# Minibinder designs against a Chitinophagaceae bacterium acyl-CoA thioesterase

Target sequence: MPSKKHSGKEPAISATIKTEVVCPNDTNPMDLLKGGRLVEWMDIAAAVCAQTHAGTIAVTASINRVDFFEAVKIGAIVTMHANITRSFTTSMEIQVKAYARTVAEGKNFLVSEAYFTFVALDSYGKKTKVMAVLPRGKEEKKQYEAALIRRAKIQVAE

Starting binder: RYRIELFRPRDSADGVLANESAAAEFLSKLAELDFSPLEDEGEERIYTIEVGGREIRVRARRER

Predicted starting complex, target first:
Amino acid sequence: MPSKKHSGKEPAISATIKTEVVCPNDTNPMDLLKGGRLVEWMDIAAAVCAQTHAGTIAVTASINRVDFFEAVKIGAIVTMHANITRSFTTSMEIQVKAYARTVAEGKNFLVSEAYFTFVALDSYGKKTKVMAVLPRGKEEKKQYEAALIRRAKIQVAE
Amino acid sequence: RYRIELFRPRDSADGVLANESAAAEFLSKLAELDFSPLEDEGEERIYTIEVGGREIRVRARRER
Repeated sequence: MPSKKHSGKEPAISATIKTEVVCPNDTNPMDLLKGGRLVEWMDIAAAVCAQTHAGTIAVTASINRVDFFEAVKIGAIVTMHANITRSFTTSMEIQVKAYARTVAEGKNFLVSEAYFTFVALDSYGKKTKVMAVLPRGKEEKKQYEAALIRRAKIQVAE
Repeated sequence: RYRIELFRPRDSADGVLANESAAAEFLSKLAELDFSPLEDEGEERIYTIEVGGREIRVRARRER
């Protein structure tokens, strides 16, 4: 029986898509999606991705540099793509990209990008080891290497 | 456009966000934050979220 420690999982196995519609209770008085609500949606997508990769409950350890590129209006359709970039001993980095469109325009715009760190927990709530990520394509390998650099910056910024 | 830096040390994650209940509390409070009041390039605000008696800083800065 092959050892799971030597085989790893491809990012595609845990790739997660989440879609939301911006409703009135998600917006500020100017009818724009609150940035915190968007981060919450992105975190949820990242949690699904992380738990799918780990096979355990995973919790947010860090939310790393969320970039907002465009304001999102009430009624917009927001689609989040969550993909694991790299796992470490008990943690995982998840990239999330959020795209928005209106029904009238039909064109998706990248509105936010972020990197989340999740930690896998066993049934006792203790950190547990996660399977390695096996990057296949050029972009996955690029993200795999960049994740190490991003991790170092977060720890230093403390 | 703007950038948010939310950073929690790993040690804090073990104590504060180390379970689903703490993570849910953090997310519900985070979801209420509105960064649109940042209007000028370089303007920065620090928001504080308390979870389980611990403080998590959310730093938002207008980049452009």

No experimental measurements were used; all structures and binding effects are computational predictions.

## Helix 2 and the adjoining loop

The D14E/F26W/D34H design was predicted to leave the binder far less able to bind, and it could not be placed reliably on the target. Binder D14 had formed a salt bridge with target K127, F26 had rested on target I63, and D34 had hydrogen-bonded to target N28. The larger side chains may have disrupted these contacts, but no single swap could be blamed.

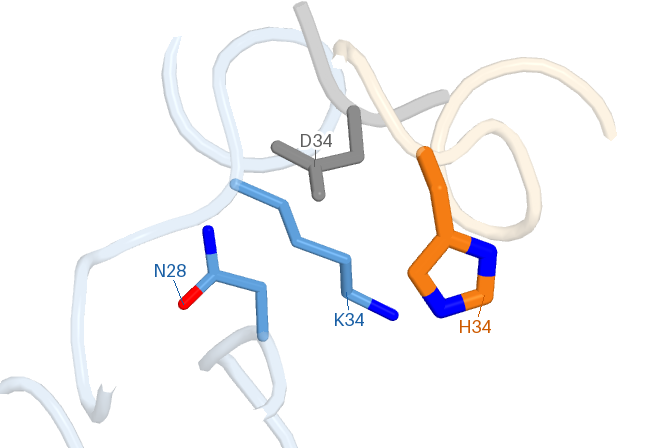
D34H laid onto the earlier pose, with the old side chain gray, the new one orange and target N28 and K34 blue. Dashes in these pictures mark polar contacts in a single prediction; some don't hold up in repeat predictions, and the text doesn't count them.

L30R was dropped, with much weaker predicted binding and no dependable pose. Binder L30, in helix 2, had lain against target V39. A long, charged arginine probably suited this hydrophobic contact poorly.

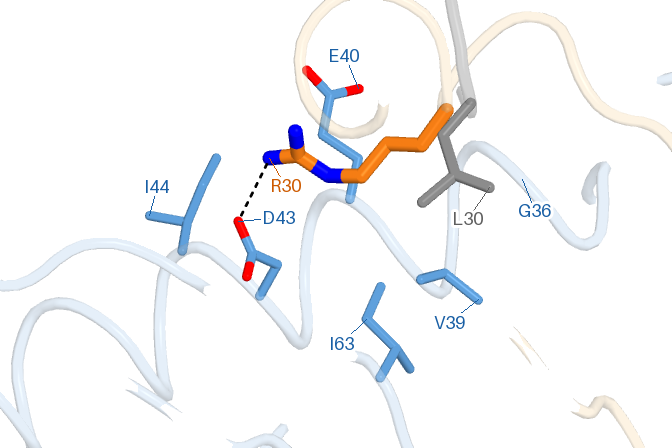
L30R beside target V39, E40, D43 and I63.

## The N-terminal segment and helix 2

For Y2T/R8F/D11R, the model expected binding to rise, and this design became the baseline. Binder T2 kept tyrosine's backbone hydrogen bond to target F68, while position 11 made no lasting contact in either form. In the loop after strand 1, F8 settled against target S62, which arginine had only grazed. That packing may have helped, although binder L6 lost its backbone bond to target I63 and no swap was isolated.

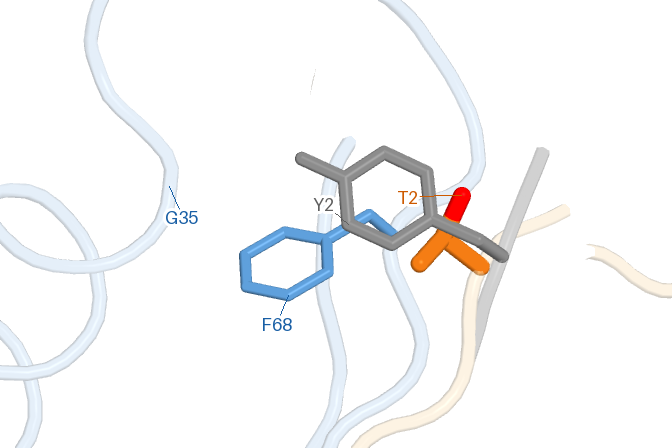
Y2T beside target G35 and F68.

With F8Y/A31H/E32Q, predicted binding went down sharply, and no reliable pose emerged. Besides altering the ring against target S62, the swaps changed the end of helix 2. There, binder A31 had sat against target R37 and E40, and E32 had formed salt bridges with target K34 and R37. Crowding by histidine and loss of the negative charge were both plausible causes.

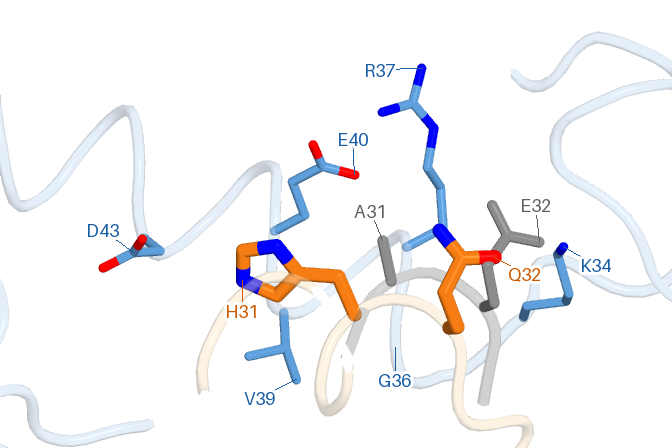
A31H/E32Q near target K34, R37 and E40.

The F26Y/L27A design was modelled as binding far less tightly than the baseline. Binder position 26 only brushed target I63 with either ring. L27 had packed against target E40 and D43, whereas alanine scarcely reached E40, and the pose shifted. The shorter side chain may have left helix 2 poorly supported.

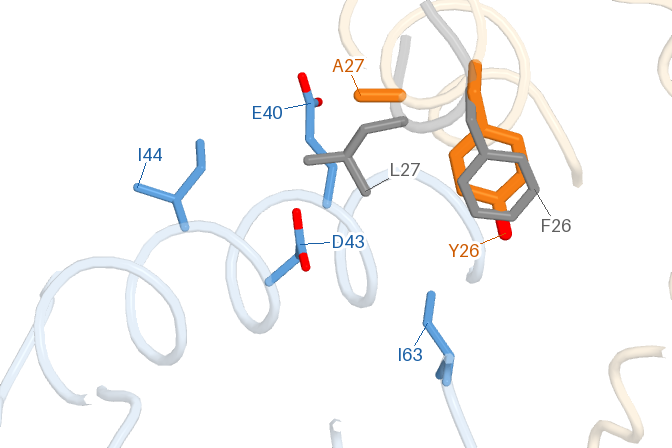
F26Y/L27A near target E40, D43 and I63.

R3W/F35N came out far behind the baseline in the predictions, without a credible pose. Binder R3 had formed a salt bridge with target D67, and F35, in the loop after helix 2, had covered target G35 and F68. Asparagine offered little hydrophobic surface to replace that ring, though the bulky tryptophan may also have contributed.

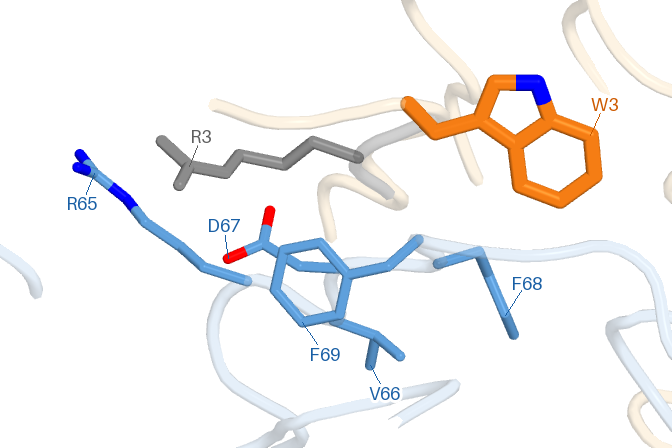
R3W laid onto the earlier pose, near target R65, D67 and F69.

R3H alone was predicted to leave the binder better able to bind and was carried forward. Arginine had paired with target D67 but also lay near the positive target R65. The mostly neutral histidine packed against both, and binder E63 gained a salt bridge to R65. Relief of repulsion may have outweighed the lost pairing with D67.

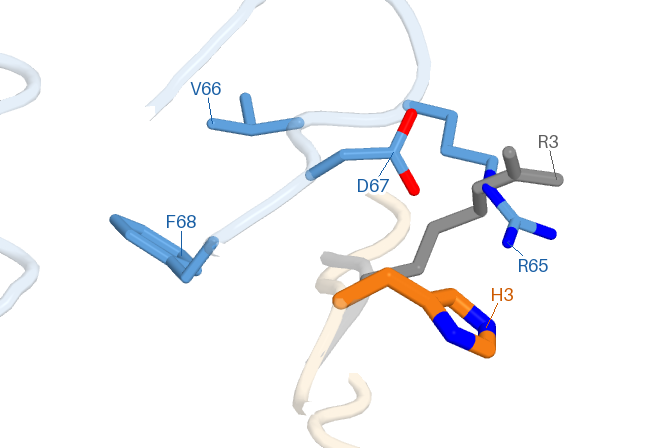
R3H beside target R65 and D67.

## Helix 1 and its neighbors

D14E/N19S/L27M was set aside, with weaker predicted binding. Binder M27 added target E40 to leucine's contact with D43, while E14 and S19 only skimmed target K127 and V59, respectively. Elsewhere, binder R1 lost contact with target F69, and binder F26 with target I63, which may have offset the added packing.

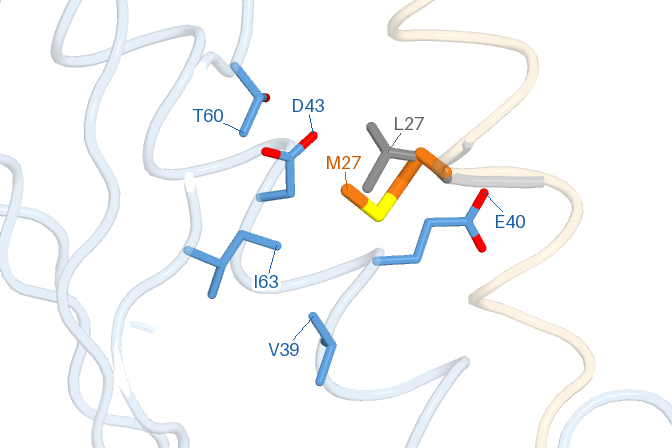
L27M near target V39, E40 and D43.

For E5A/F8Y, the model expected binding to fall steeply. Binder position 5, in strand 1, stayed marginal to the interface. Y8 reached target I63 as well as S62, but binder I4, L17 and F26 lost their packing on target V66, T60 and I63, respectively. Both designs containing F8Y fared badly, suggesting an unwelcome hydroxyl, although neither isolated it.

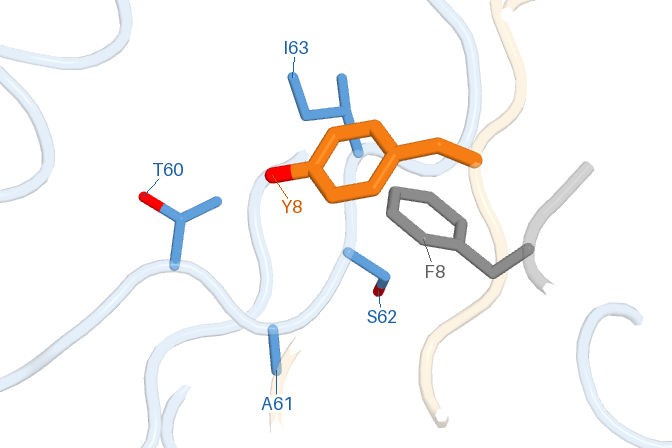
F8Y beside target S62 and I63.

With A13M/L27M, predicted binding went up, giving a new baseline. In helix 1, binder M13 reached target S62, where alanine had made no stable contact, and M27 spread across target V39, E40 and D43. The pose shifted: binder I4 replaced T2 as the backbone partner of target F68, and binder H3 hydrogen-bonded to target D67. Since L27M had also appeared in a weaker design, the gain may have depended on M13 or the new pose.

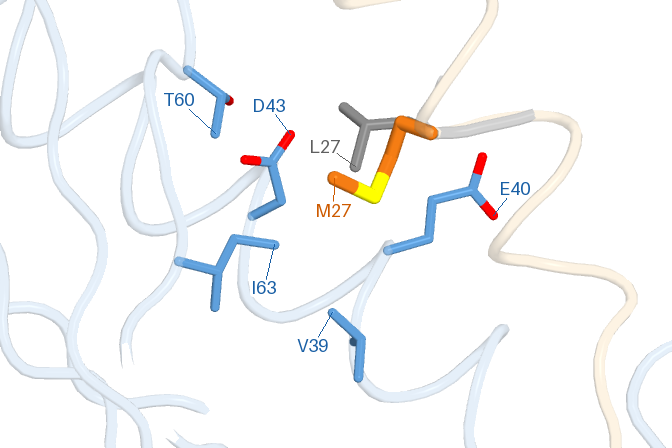
L27M with target V39, E40 and D43.

The N19S design was modelled as binding about as tightly as the baseline and was not retained. Both side chains at this binder loop position only grazed target V59, consistent with a minor role.

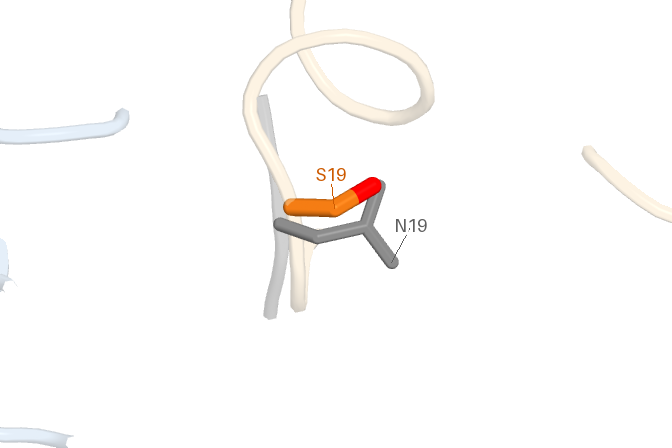
N19S, with no target residue close enough to be drawn.

## Strand 1 and the polar contacts

E5R/D14E came out ahead in the predictions and became the baseline. Binder E5 had paired with target R65 while lying near the like-charged D67; R5 reversed this, pairing with D67 while lying near R65. Binder E14 reached target A61, where aspartate had lacked a steady contact, and binder M13 extended onto target I63. With one charge conflict traded for another, the added packing may have mattered, but D14E had earlier accompanied losses and was never isolated.

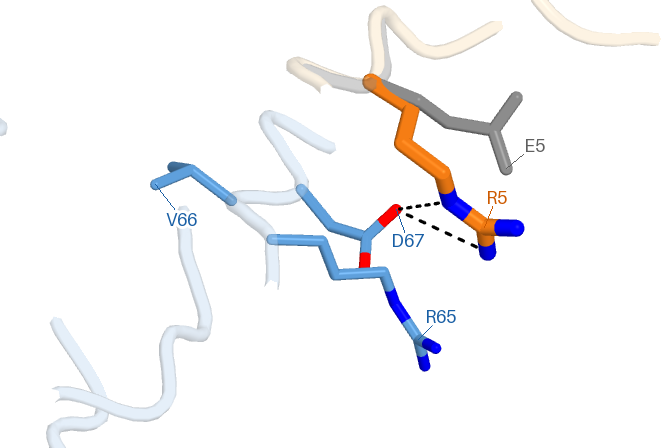
E5R beside target R65 and D67.

E32D was predicted to leave the binder about as able to bind, so E32 stayed. The shorter aspartate kept the salt bridge with target R37 and lost the one with target K34, suggesting that the latter was dispensable.

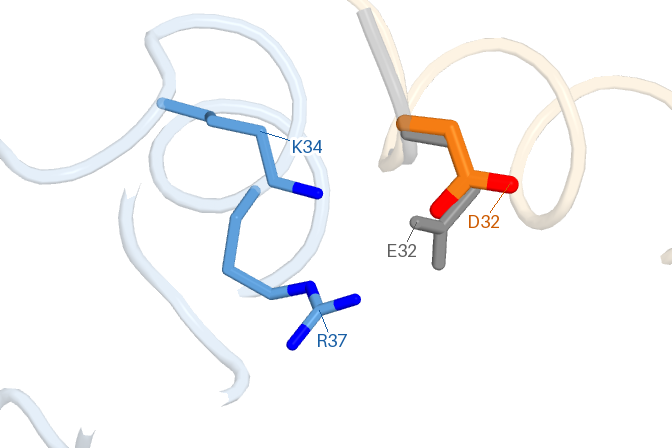
E32D beside target K34 and R37.

R10H/M13S/D34Q was dropped, with far weaker predicted binding. Binder H10 still touched target I154 but lacked R10's backbone hydrogen bond to target E158, and S13 lost methionine's packing on target S62 and I63. Binder Q34 no longer hydrogen-bonded to target N28, and nearby L33 and S36 lost their bonds to target G36 and N28. Damage at several sites probably added up.

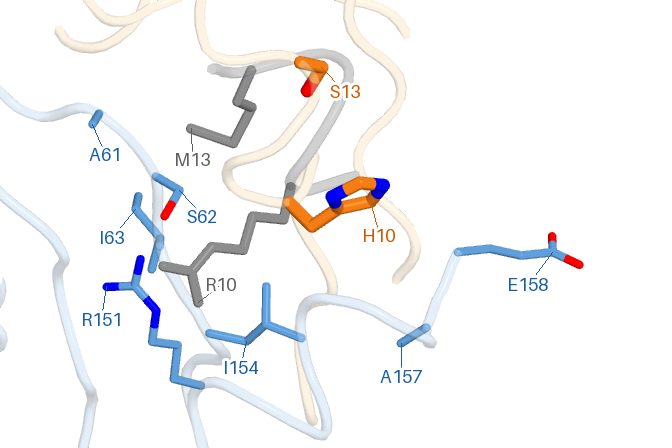
R10H/M13S near target S62, I63, I154 and E158.

## The surface around target G35 and F68

For E14D/F35K, the model expected a large fall in binding. Binder D14 no longer reached target A61, and M13 lost target I63. Binder K35 still lay against target G35 and F68, but a flexible, charged chain was probably a poor substitute for an aromatic ring there.

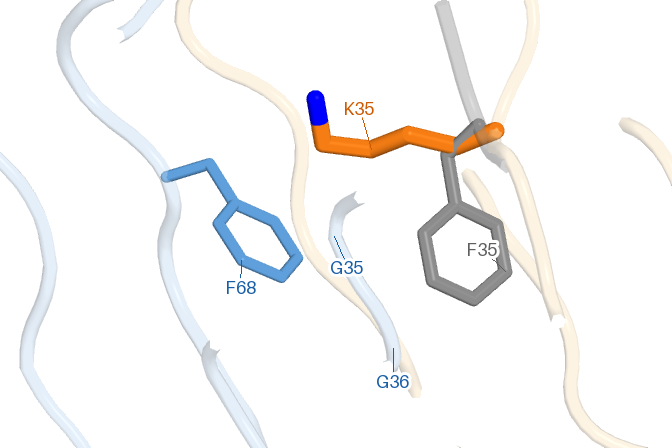
F35K beside target G35, G36 and F68.

With R5F/L6R/D34Y, predicted binding went down heavily, and the pose became uncertain. The swaps removed the binder side chains that had paired with target D67 (R5), packed on target V66 and F68 (L6), and hydrogen-bonded to target N28 (D34). Arginine on the hydrophobic V66 and F68 surface was one likely problem.

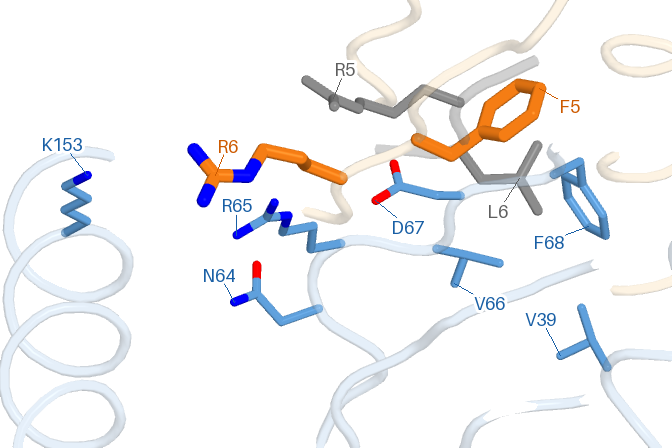
R5F/L6R near target R65, V66, D67 and F68.

The F35Y design was modelled as binding less tightly than the baseline. Tyrosine kept the packing on target G35 and F68, so the contacts did not explain the loss. Its hydroxyl may have been costly to bury.

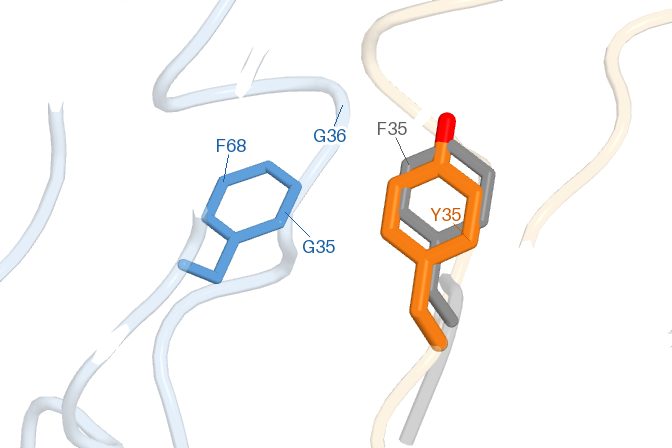
F35Y beside target G35, G36 and F68.

A31V came out about level with the baseline in the predictions and was not adopted. Binder V31 kept the backbone bond to target R37 and added packing against it. However, binder M27 lost target V39 and binder E32 lost its salt bridge with R37, perhaps cancelling the gain.

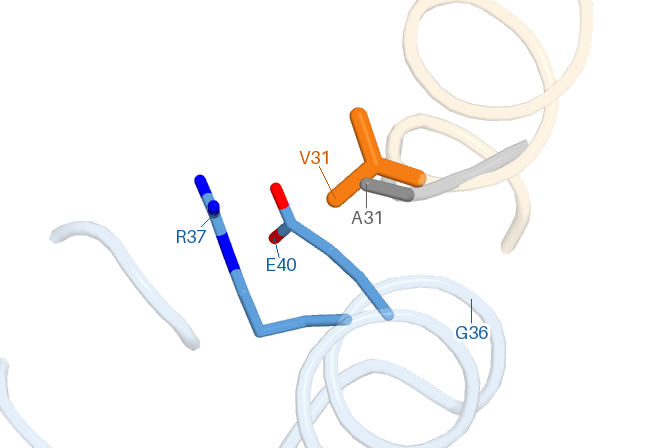
A31V beside target G36, R37 and E40.

## The interface as a whole

The best design carried Y2T/R3H/E5R/R8F/D11R/A13M/D14E/L27M. It had a confidently modelled interface and was predicted to bind far better than the starting binder.

Final binder: RTHIRLFFPRRSMEGVLANESAAAEFMSKLAELDFSPLEDEGEERIYTIEVGGREIRVRARRER

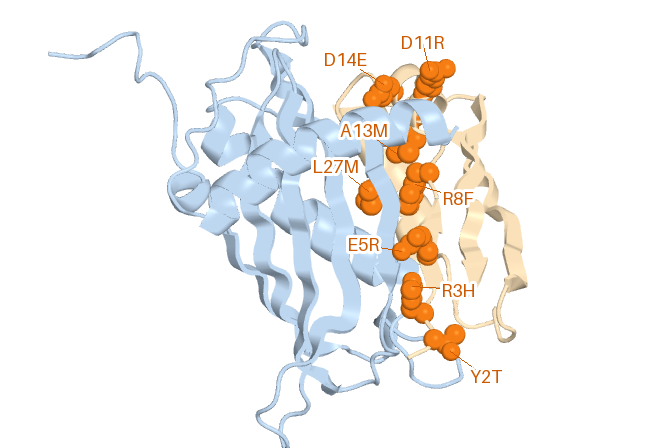
The final complex, with the target pale blue, the binder pale orange and the changed side chains as orange spheres.

The predictions favored a binder strand paired along the target's strand edge, with binder I4 and L6 making backbone bonds to target F68 and V66. Hydrophobic side chains carried much of the remaining interface: binder L6 and F35 around target F68, F8 and M13 on target I63, and M27 and L30 on target V39. Single swaps gave the clearest guidance, favoring leucine over arginine at binder position 30, phenylalanine over tyrosine at 35, and histidine over arginine at 3.

Among polar contacts, the favored arrangement placed binder H3 and R5 at target D67, binder E14 at target A61, an acid at binder position 32 facing target R37, and binder D34 at target N28. Binder positions 19, 31 and 32 tolerated conservative swaps without predicted gain.

The predictions argued against charged or polar replacements on the hydrophobic contacts. They also disfavored shortening binder residues 13, 14 or 27, adding a hydroxyl to F8, and replacing D34, although that evidence came only from combined swaps.